# Substitutions in a minibinder against a family I36 peptidase inhibitor

The target is a peptidase inhibitor of family I36 from Micrococcaceae.

Target sequence: MRVFKAGLMTVAAAFAGIAGVATPAQAATGWDRCEVGYFCAFTGPNGTGVIAQYKVGDPDLSDGIGPTGMDDNIESIWNRTGSMWAVHRQIGGQQGWAMGAGAKLGYLGDFANRISVITRY

Starting binder sequence: MTKEEYDKLMELFKEFFKKNPAVAIYFDFSDAESPDDLKLYFEENDKTKVYTYEEFLKFIEEQ

The two are predicted to dock like this:
Amino acid sequence: MRVFKAGLMTVAAAFAGIAGVATPAQAATGWDRCEVGYFCAFTGPNGTGVIAQYKVGDPDLSDGIGPTGMDDNIESIWNRTGSMWAVHRQIGGQQGWAMGAGAKLGYLGDFANRISVITRY
Amino acid sequence: MTKEEYDKLMELFKEFFKKNPAVAIYFDFSDAESPDDLKLYFEENDKTKVYTYEEFLKFIEEQ
Repeated sequence: MRVFKAGLMTVAAAFAGIAGVATPAQAATGWDRCEVGYFCAFTGPNGTGVIAQYKVGDPDLSDGIGPTGMDDNIESIWNRTGSMWAVHRQIGGQQGWAMGAGAKLGYLGDFANRISVITRY
Repeated sequence: MTKEEYDKLMELFKEFFKKNPAVAIYFDFSDAESPDDLKLYFEENDKTKVYTYEEFLKFIEEQ
């Protein structure tokens, strides 16, 4: 009786963390569009402009996966999750903001419109 | 900075945020040749405080 070789069984789970799922831009303005449990990015200062909501990170805002229009376009951010998040200028970058739960930045200074990576820890 | 040093810093931030939520920390390794050269910019209630890496480590140890 021949025993068949079993192939290497690796269960490849596609976990969240490859790209975030976002809601469409909302008609209302302001910070309150950011729902509890999300990390929110805004294209204007102080929670203005177009919003994107993240439950998982987006390792490349320019790749068309997840919310669109955010790469090099973010001017304010709010962490309404219970986790630490970080935002980076570019993939592999050594520069960014680490944000504790509830942290809110209405202005990003020289970092405005420079964010291309969002990471949830 | 190396990836290992970066990962260690992220773990220290996570430790800090356990007791200090709603704080944001700006970091920039592009000009730092070692962790000793790193400056961290803490944003809290529209105020910025600057700490060296050594000062930050001491704060973590004492909290």

All structures here are models, and their binding effects are predicted rather than measured.

## Trial 1

Q: Does F27→L make the binder stick better to the target?

A: No, predicted binding is worse than for the reference, the best design so far and here the starting one. Binder F27, in the first strand, lies against target H88 and the stretch from Q94 to A98. Leucine keeps the backbone hydrogen bond to target G96 but touches only G96 and A98, and the binder shifts. Glycine has no side chain, so this surface probably suits a flat ring.

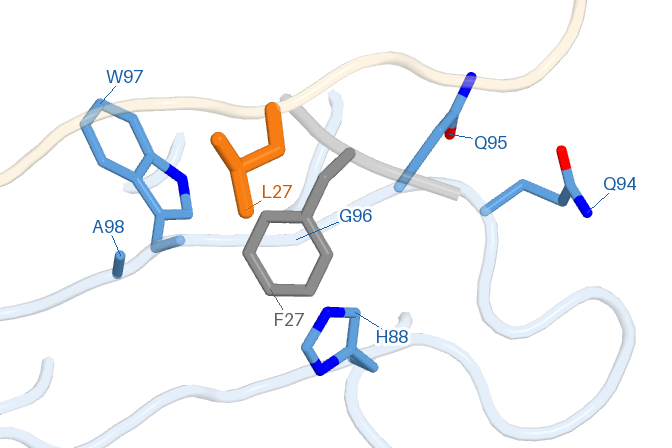
F27→L, with the old side chain gray, the new one orange, and target H88 and Q94 to A98 blue. Here and below, any dashes link polar atoms that lie close in one sampled model; the discussion ignores those that don't recur across predictions.

## Trial 2

Q: What does D28→V/S30→T do to binding?

A: It impairs predicted binding. In the binder's strand, valine still touches target Q95 but cannot make aspartate's hydrogen bond to it. In the following loop, threonine loses serine's faint contact with target Q94, and the binder moves. The missing bond is a plausible cause, but neither substitution is tested alone.

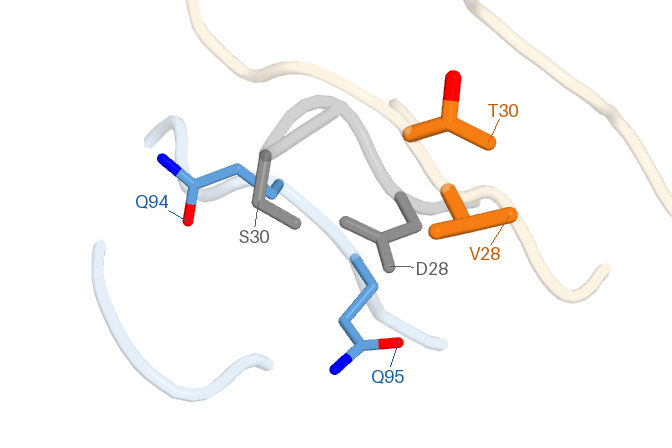
D28→V/S30→T beside target Q94 and Q95.

## Trial 3

Q: Should F13→Y be considered a gain-of-binding variant?

A: No, it is predicted to lose a great deal of binding. Binder F13, in the first helix, rests on target M84 and A98. Tyrosine keeps both contacts, though the binder settles differently. Its added hydroxyl may be poorly accommodated in this nonpolar spot.

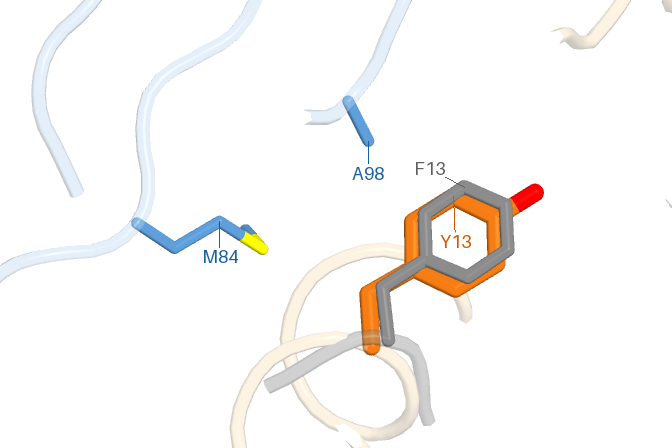
F13→Y with target M84 and A98.

## Trial 4

Q: Suppose F17→V/Y26→F were present. Would this be a poorer binder?

A: Yes, a poorer one in the prediction. On the binder's helix, the smaller V17 still reaches target M84 and G100 but no longer A98 or M99. On its strand, F26 preserves the ring contacts but lacks the hydrogen bond to target Q95. Either loss could contribute.

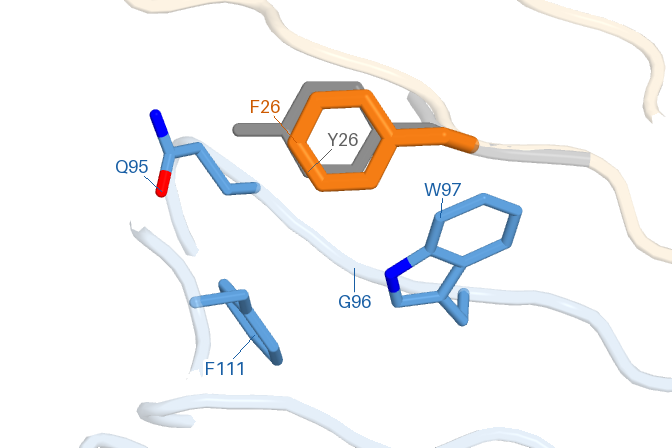
Y26→F among target Q95, G96, W97 and F111.

## Trial 5

Q: Does F17→I/F27→H help the binder hold the target?

A: No, predicted binding stays roughly where it was, and the reference is kept. Binder I17 gives up target A98 and M99. Binder H27 touches only target G96, but adds a hydrogen bond to its backbone. A flat ring with a polar bond may offset the lost packing, although the two effects cannot be separated.

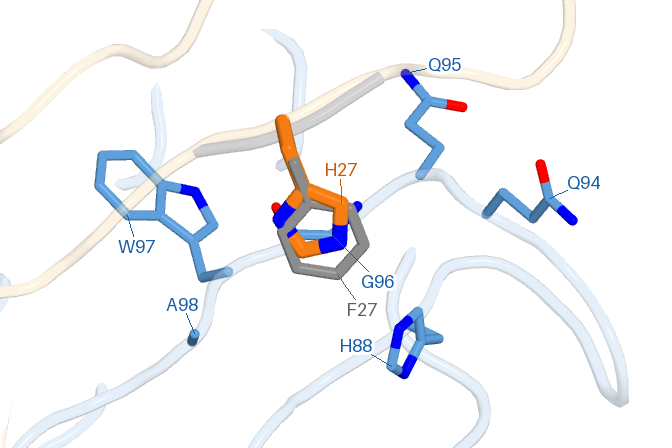
F27→H against target H88 and Q94 to A98.

## Trial 6

Q: How does A22→G/Y26→R affect binding?

A: It weakens modelled binding. Glycine in the binder's loop loses contact with target G102. Arginine stays against target W97 and F111 but leaves Q95 and G96, and binder D28 also loses its hydrogen bond to Q95. The cost may be shared between the substitutions.

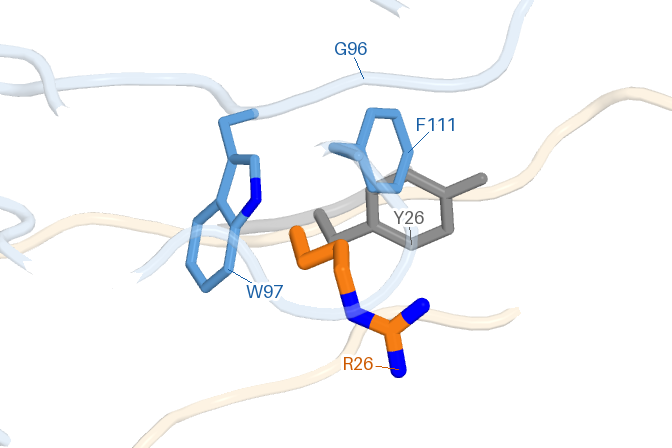
Y26→R near target G96, W97 and F111.

## Trial 7

Q: Does F27→I count as a gain-of-binding variant?

A: No, it loses predicted binding. Isoleucine maintains the strand's backbone bond to target G96 but none of the ring's packing. As with leucine, a branched aliphatic side chain seems a poor match here, however hydrophobic it is.

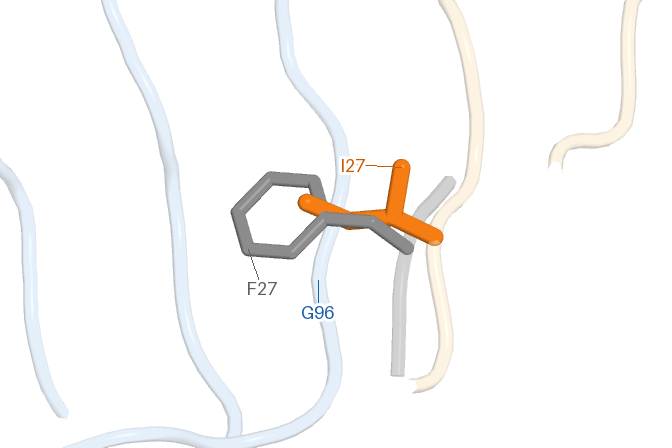
F27→I beside target G96.

## Trial 8

Q: With F13→L present, would the design bind more poorly?

A: Yes, it is expected to. Leucine reaches from the binder's helix to target M84 but misses A98. Together with the tyrosine result, this suggests a site that favors a nonpolar side chain large enough to span both.

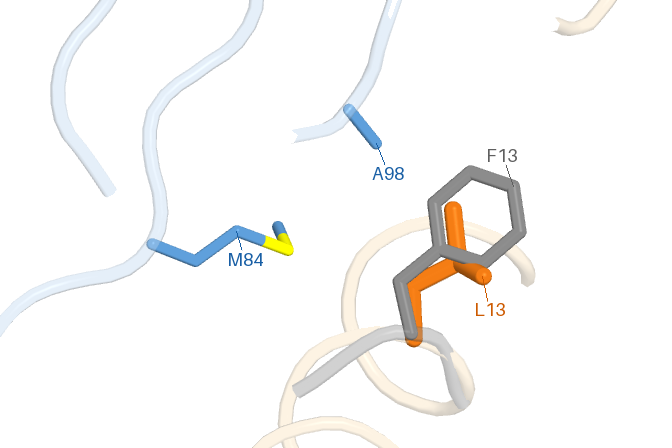
F13→L with target M84 and A98.

## Trial 9

Q: Does A24→K make the binder stick better?

A: No, it makes computed binding worse. Like alanine, lysine at this strand position touches target W97 and L105. However, binder A22 and V23 lose their backbone bonds to target A101 and G100, and binder Y26 loses its bond to target Q95. The long side chain probably disturbs the backbone pairing, outweighing a new bond from binder K14 to the backbone of target Y121.

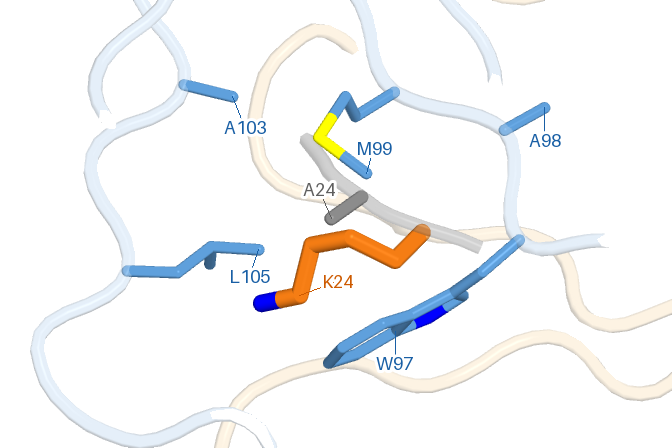
A24→K among target W97, A98, M99, A103 and L105.

## Trial 10

Q: What does Y26→F do to binding on its own?

A: It impairs predicted binding. The ring still covers target Q95, G96, W97 and F111, but the hydrogen bond to Q95 disappears with the hydroxyl. That bond appears useful when an aromatic ring occupies this position, and its loss may explain part of trial 4.

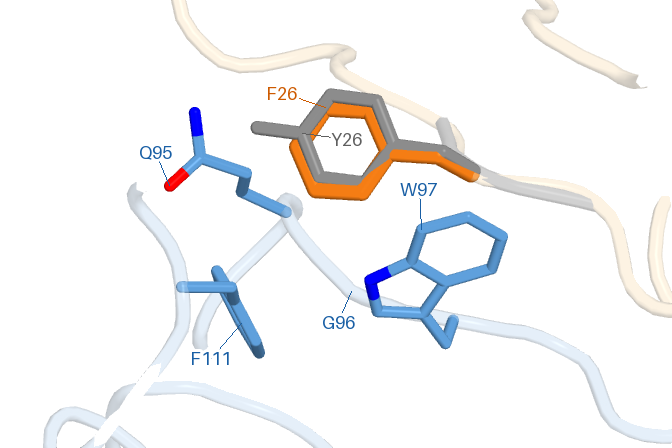
Y26→F against target Q95, G96, W97 and F111.

## Trial 11

Q: Is A22→G alone a gain-of-binding variant?

A: No, it loses binding in the model. The binder's loop keeps its backbone bond to target A101, but contact with target G102 goes and the binder shifts. Alanine's methyl group may supply a little packing while limiting the loop's flexibility.

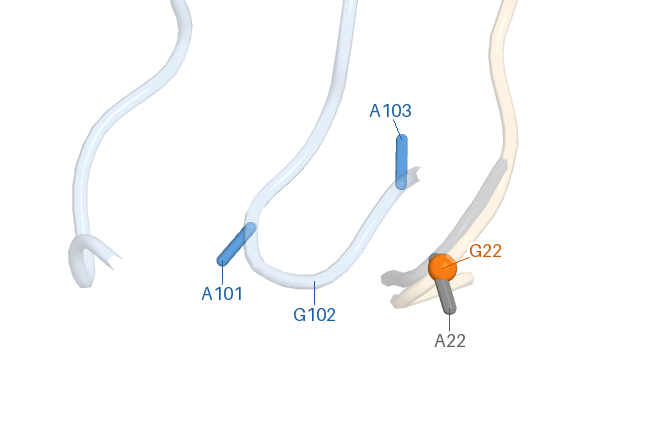
A22→G beside target A101, G102 and A103.

## Trial 12

Q: Suppose the binder carried P21→V. Would it be a poorer binder?

A: Yes, it is predicted to be. Both residues only graze target A101, so direct contacts do not explain the result. The binder does move, and proline may have been holding this loop in a useful shape.

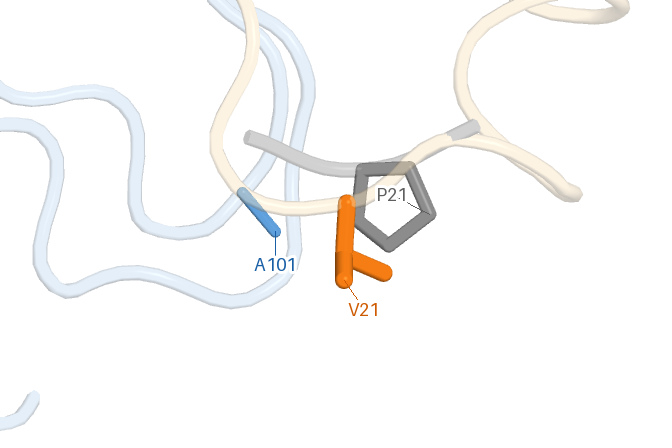
P21→V near target A101.

## Trial 13

Q: Does F13→L/Y26→L tighten the binder's grip?

A: No, predicted binding gets worse. Binder L13 again misses target A98, while binder L26 retains only target W97 and F111. Hydrogen bonds vanish from binder positions 26 and 28 to target Q95, and from binder Y6 to target H88. Since F13→L is unfavorable alone, the share due to L26 is unclear.

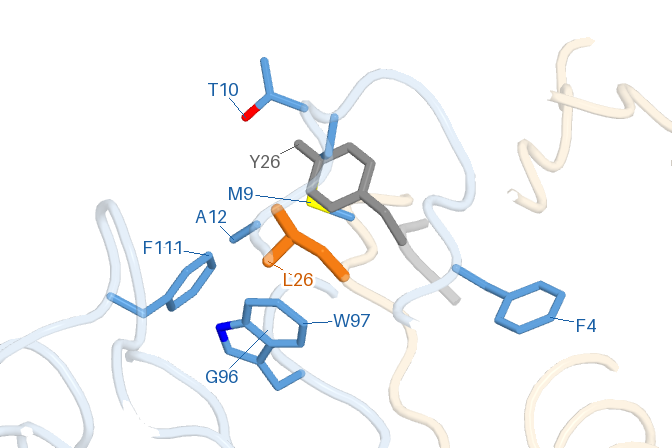
Y26→L with target residues including G96, W97 and F111.

## Trial 14

Q: What effect does I25→Y have on binding?

A: It severely impairs predicted binding. Either residue meets the target only through a backbone bond to its A98, so the contacts offer no explanation. Side chains alternate sides along a strand, and with binder positions 24 and 26 on one face, position 25 may point into the binder's core, where tyrosine could be too bulky.

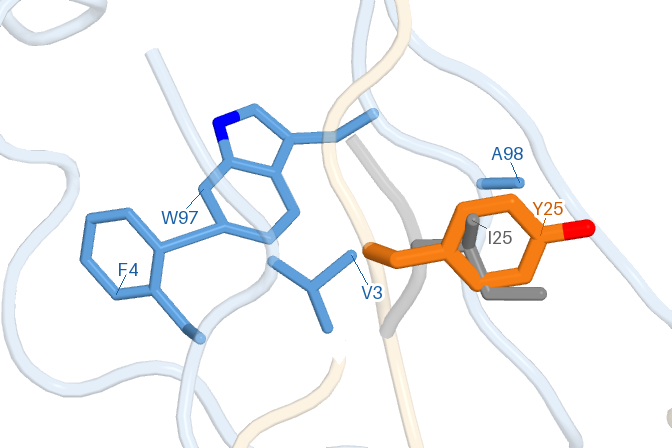
I25→Y with target V3, F4, W97 and A98.

## Trial 15

Q: Should S30→E be considered a gain-of-binding variant?

A: Yes, it gains predicted binding and becomes the reference. Serine in this binder loop only brushes target Q94. Glutamate lies along target G93, Q94 and Q95 and hydrogen-bonds to the Q94 backbone. Its longer reach and hydrogen-bond-accepting carboxylate probably let it engage a target loop that serine leaves mostly unused.

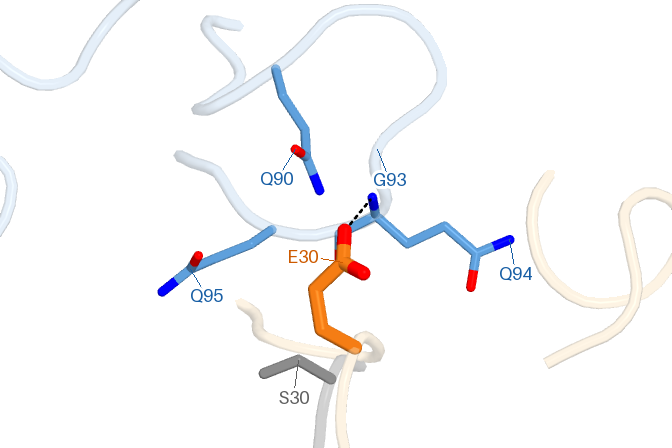
S30→E beside target Q90, G93, Q94 and Q95.

## Trial 16

Q: Suppose Y26→K/F29→A were added to this reference. Would it become a poorer binder?

A: No, it is predicted to be a better one, and both substitutions join S30→E in the reference. Binder K26 leaves target Q95 and G96 but stays on W97 and F111, whose rings can suit lysine's hydrocarbon stem and positive charge. Binder A29 keeps the backbone bond to target Q94 without phenylalanine's packing. Binder E30 also stops packing against Q94, but gains a hydrogen bond to target Q90. A smaller neighbor may give E30 room to reposition, though neither substitution can be credited alone.

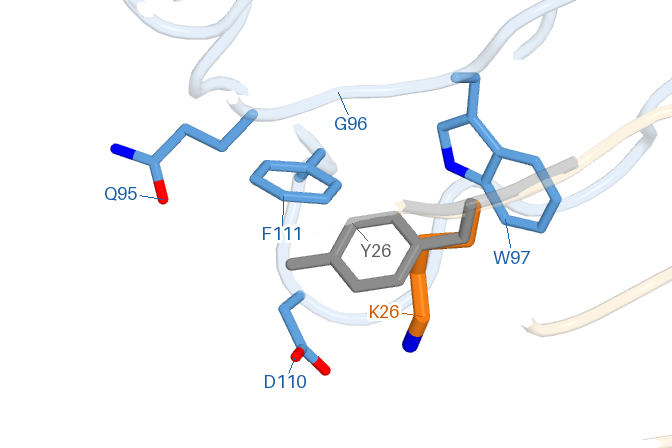
Y26→K among target Q95, G96, W97, D110 and F111.

## Trial 17

Q: Does F13→M/K26→L make the binder stick better than the reference?

A: No, predicted binding is much worse. Binder M13 still touches target M84 and A98, and binder L26 still touches target W97 and F111. Only the contact between binder E43 and target L105 disappears, which hardly explains so large a drop. The loss of the rigid ring at 13, the charge at 26, or both may matter.

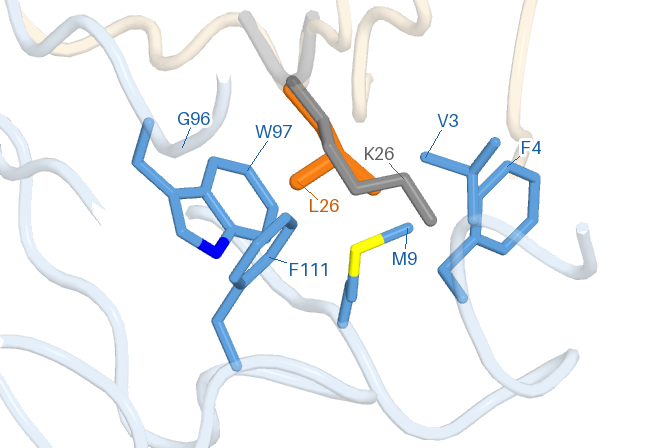
K26→L with target residues including G96, W97 and F111.

## Trial 18

Q: What does A22→G/E30→D do to binding?

A: It leaves predicted binding about unchanged, so the reference stands. Binder D30 loses the bond to target Q90, but keeps the one to the Q94 backbone and lies against G93 to Q95. Binder D28 gains a bond to target Q95, while binder F27 slips off target H88. Glycine retains the backbone bond to target A101 and may cost less than in trial 11, because this reference's A22 already lacks contact with target G102. Opposing effects could also cancel.

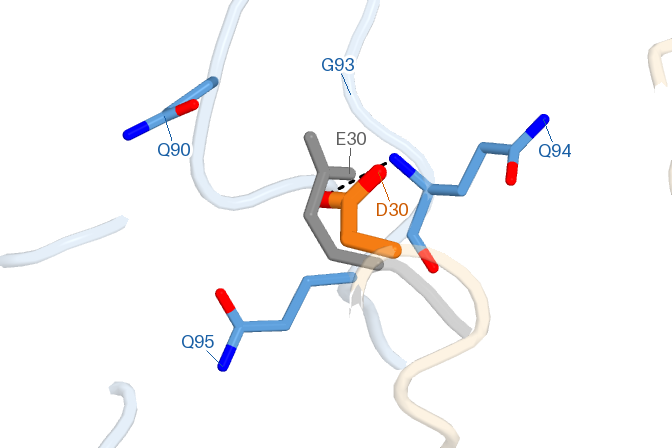
E30→D beside target Q90, G93, Q94 and Q95.

## What the target wants from a binder

The best design comes from trial 16 and carries Y26→K/F29→A/S30→E. It is predicted to bind far better than the starting design, with a confidently modelled interface.

Final binder sequence: MTKEEYDKLMELFKEFFKKNPAVAIKFDAEDAESPDDLKLYFEENDKTKVYTYEEFLKFIEEQ

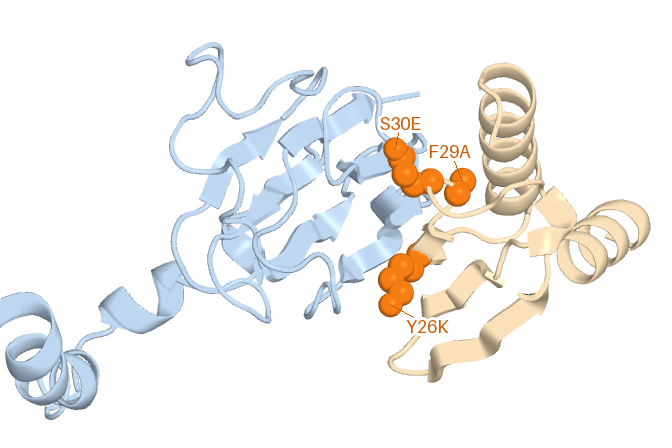
The final complex, with the target pale blue, the binder pale orange and the side chains of Y26→K/F29→A/S30→E as orange spheres.

The predictions favor a binder strand paired with the target's strand, extended by loops at both ends. Binder positions 22, 23, 25, 27 and 29 make backbone bonds to target A101, G100, A98, G96 and Q94, respectively. Alongside, the binder's helix covers the nonpolar patch around target M84 with M10, F13, K14 and F17.

Among the binder side chains tried, the predictions favor phenylalanine at 13, small alanine at 24, isoleucine at 25 and a flat ring at 27. Position 30 benefits from an acidic residue that reaches the backbone of target Q94. Position 26 lies on target W97 and F111, where tyrosine does better than phenylalanine, and lysine does better still when accompanied by binder A29 and E30.

They argue against tyrosine at 13 or 25, which give the largest single-substitution losses, and against leucine at 13, branched aliphatic residues at 27 and lysine at 24. Binder P21 is worth keeping, and glycine at 22 shows no predicted advantage.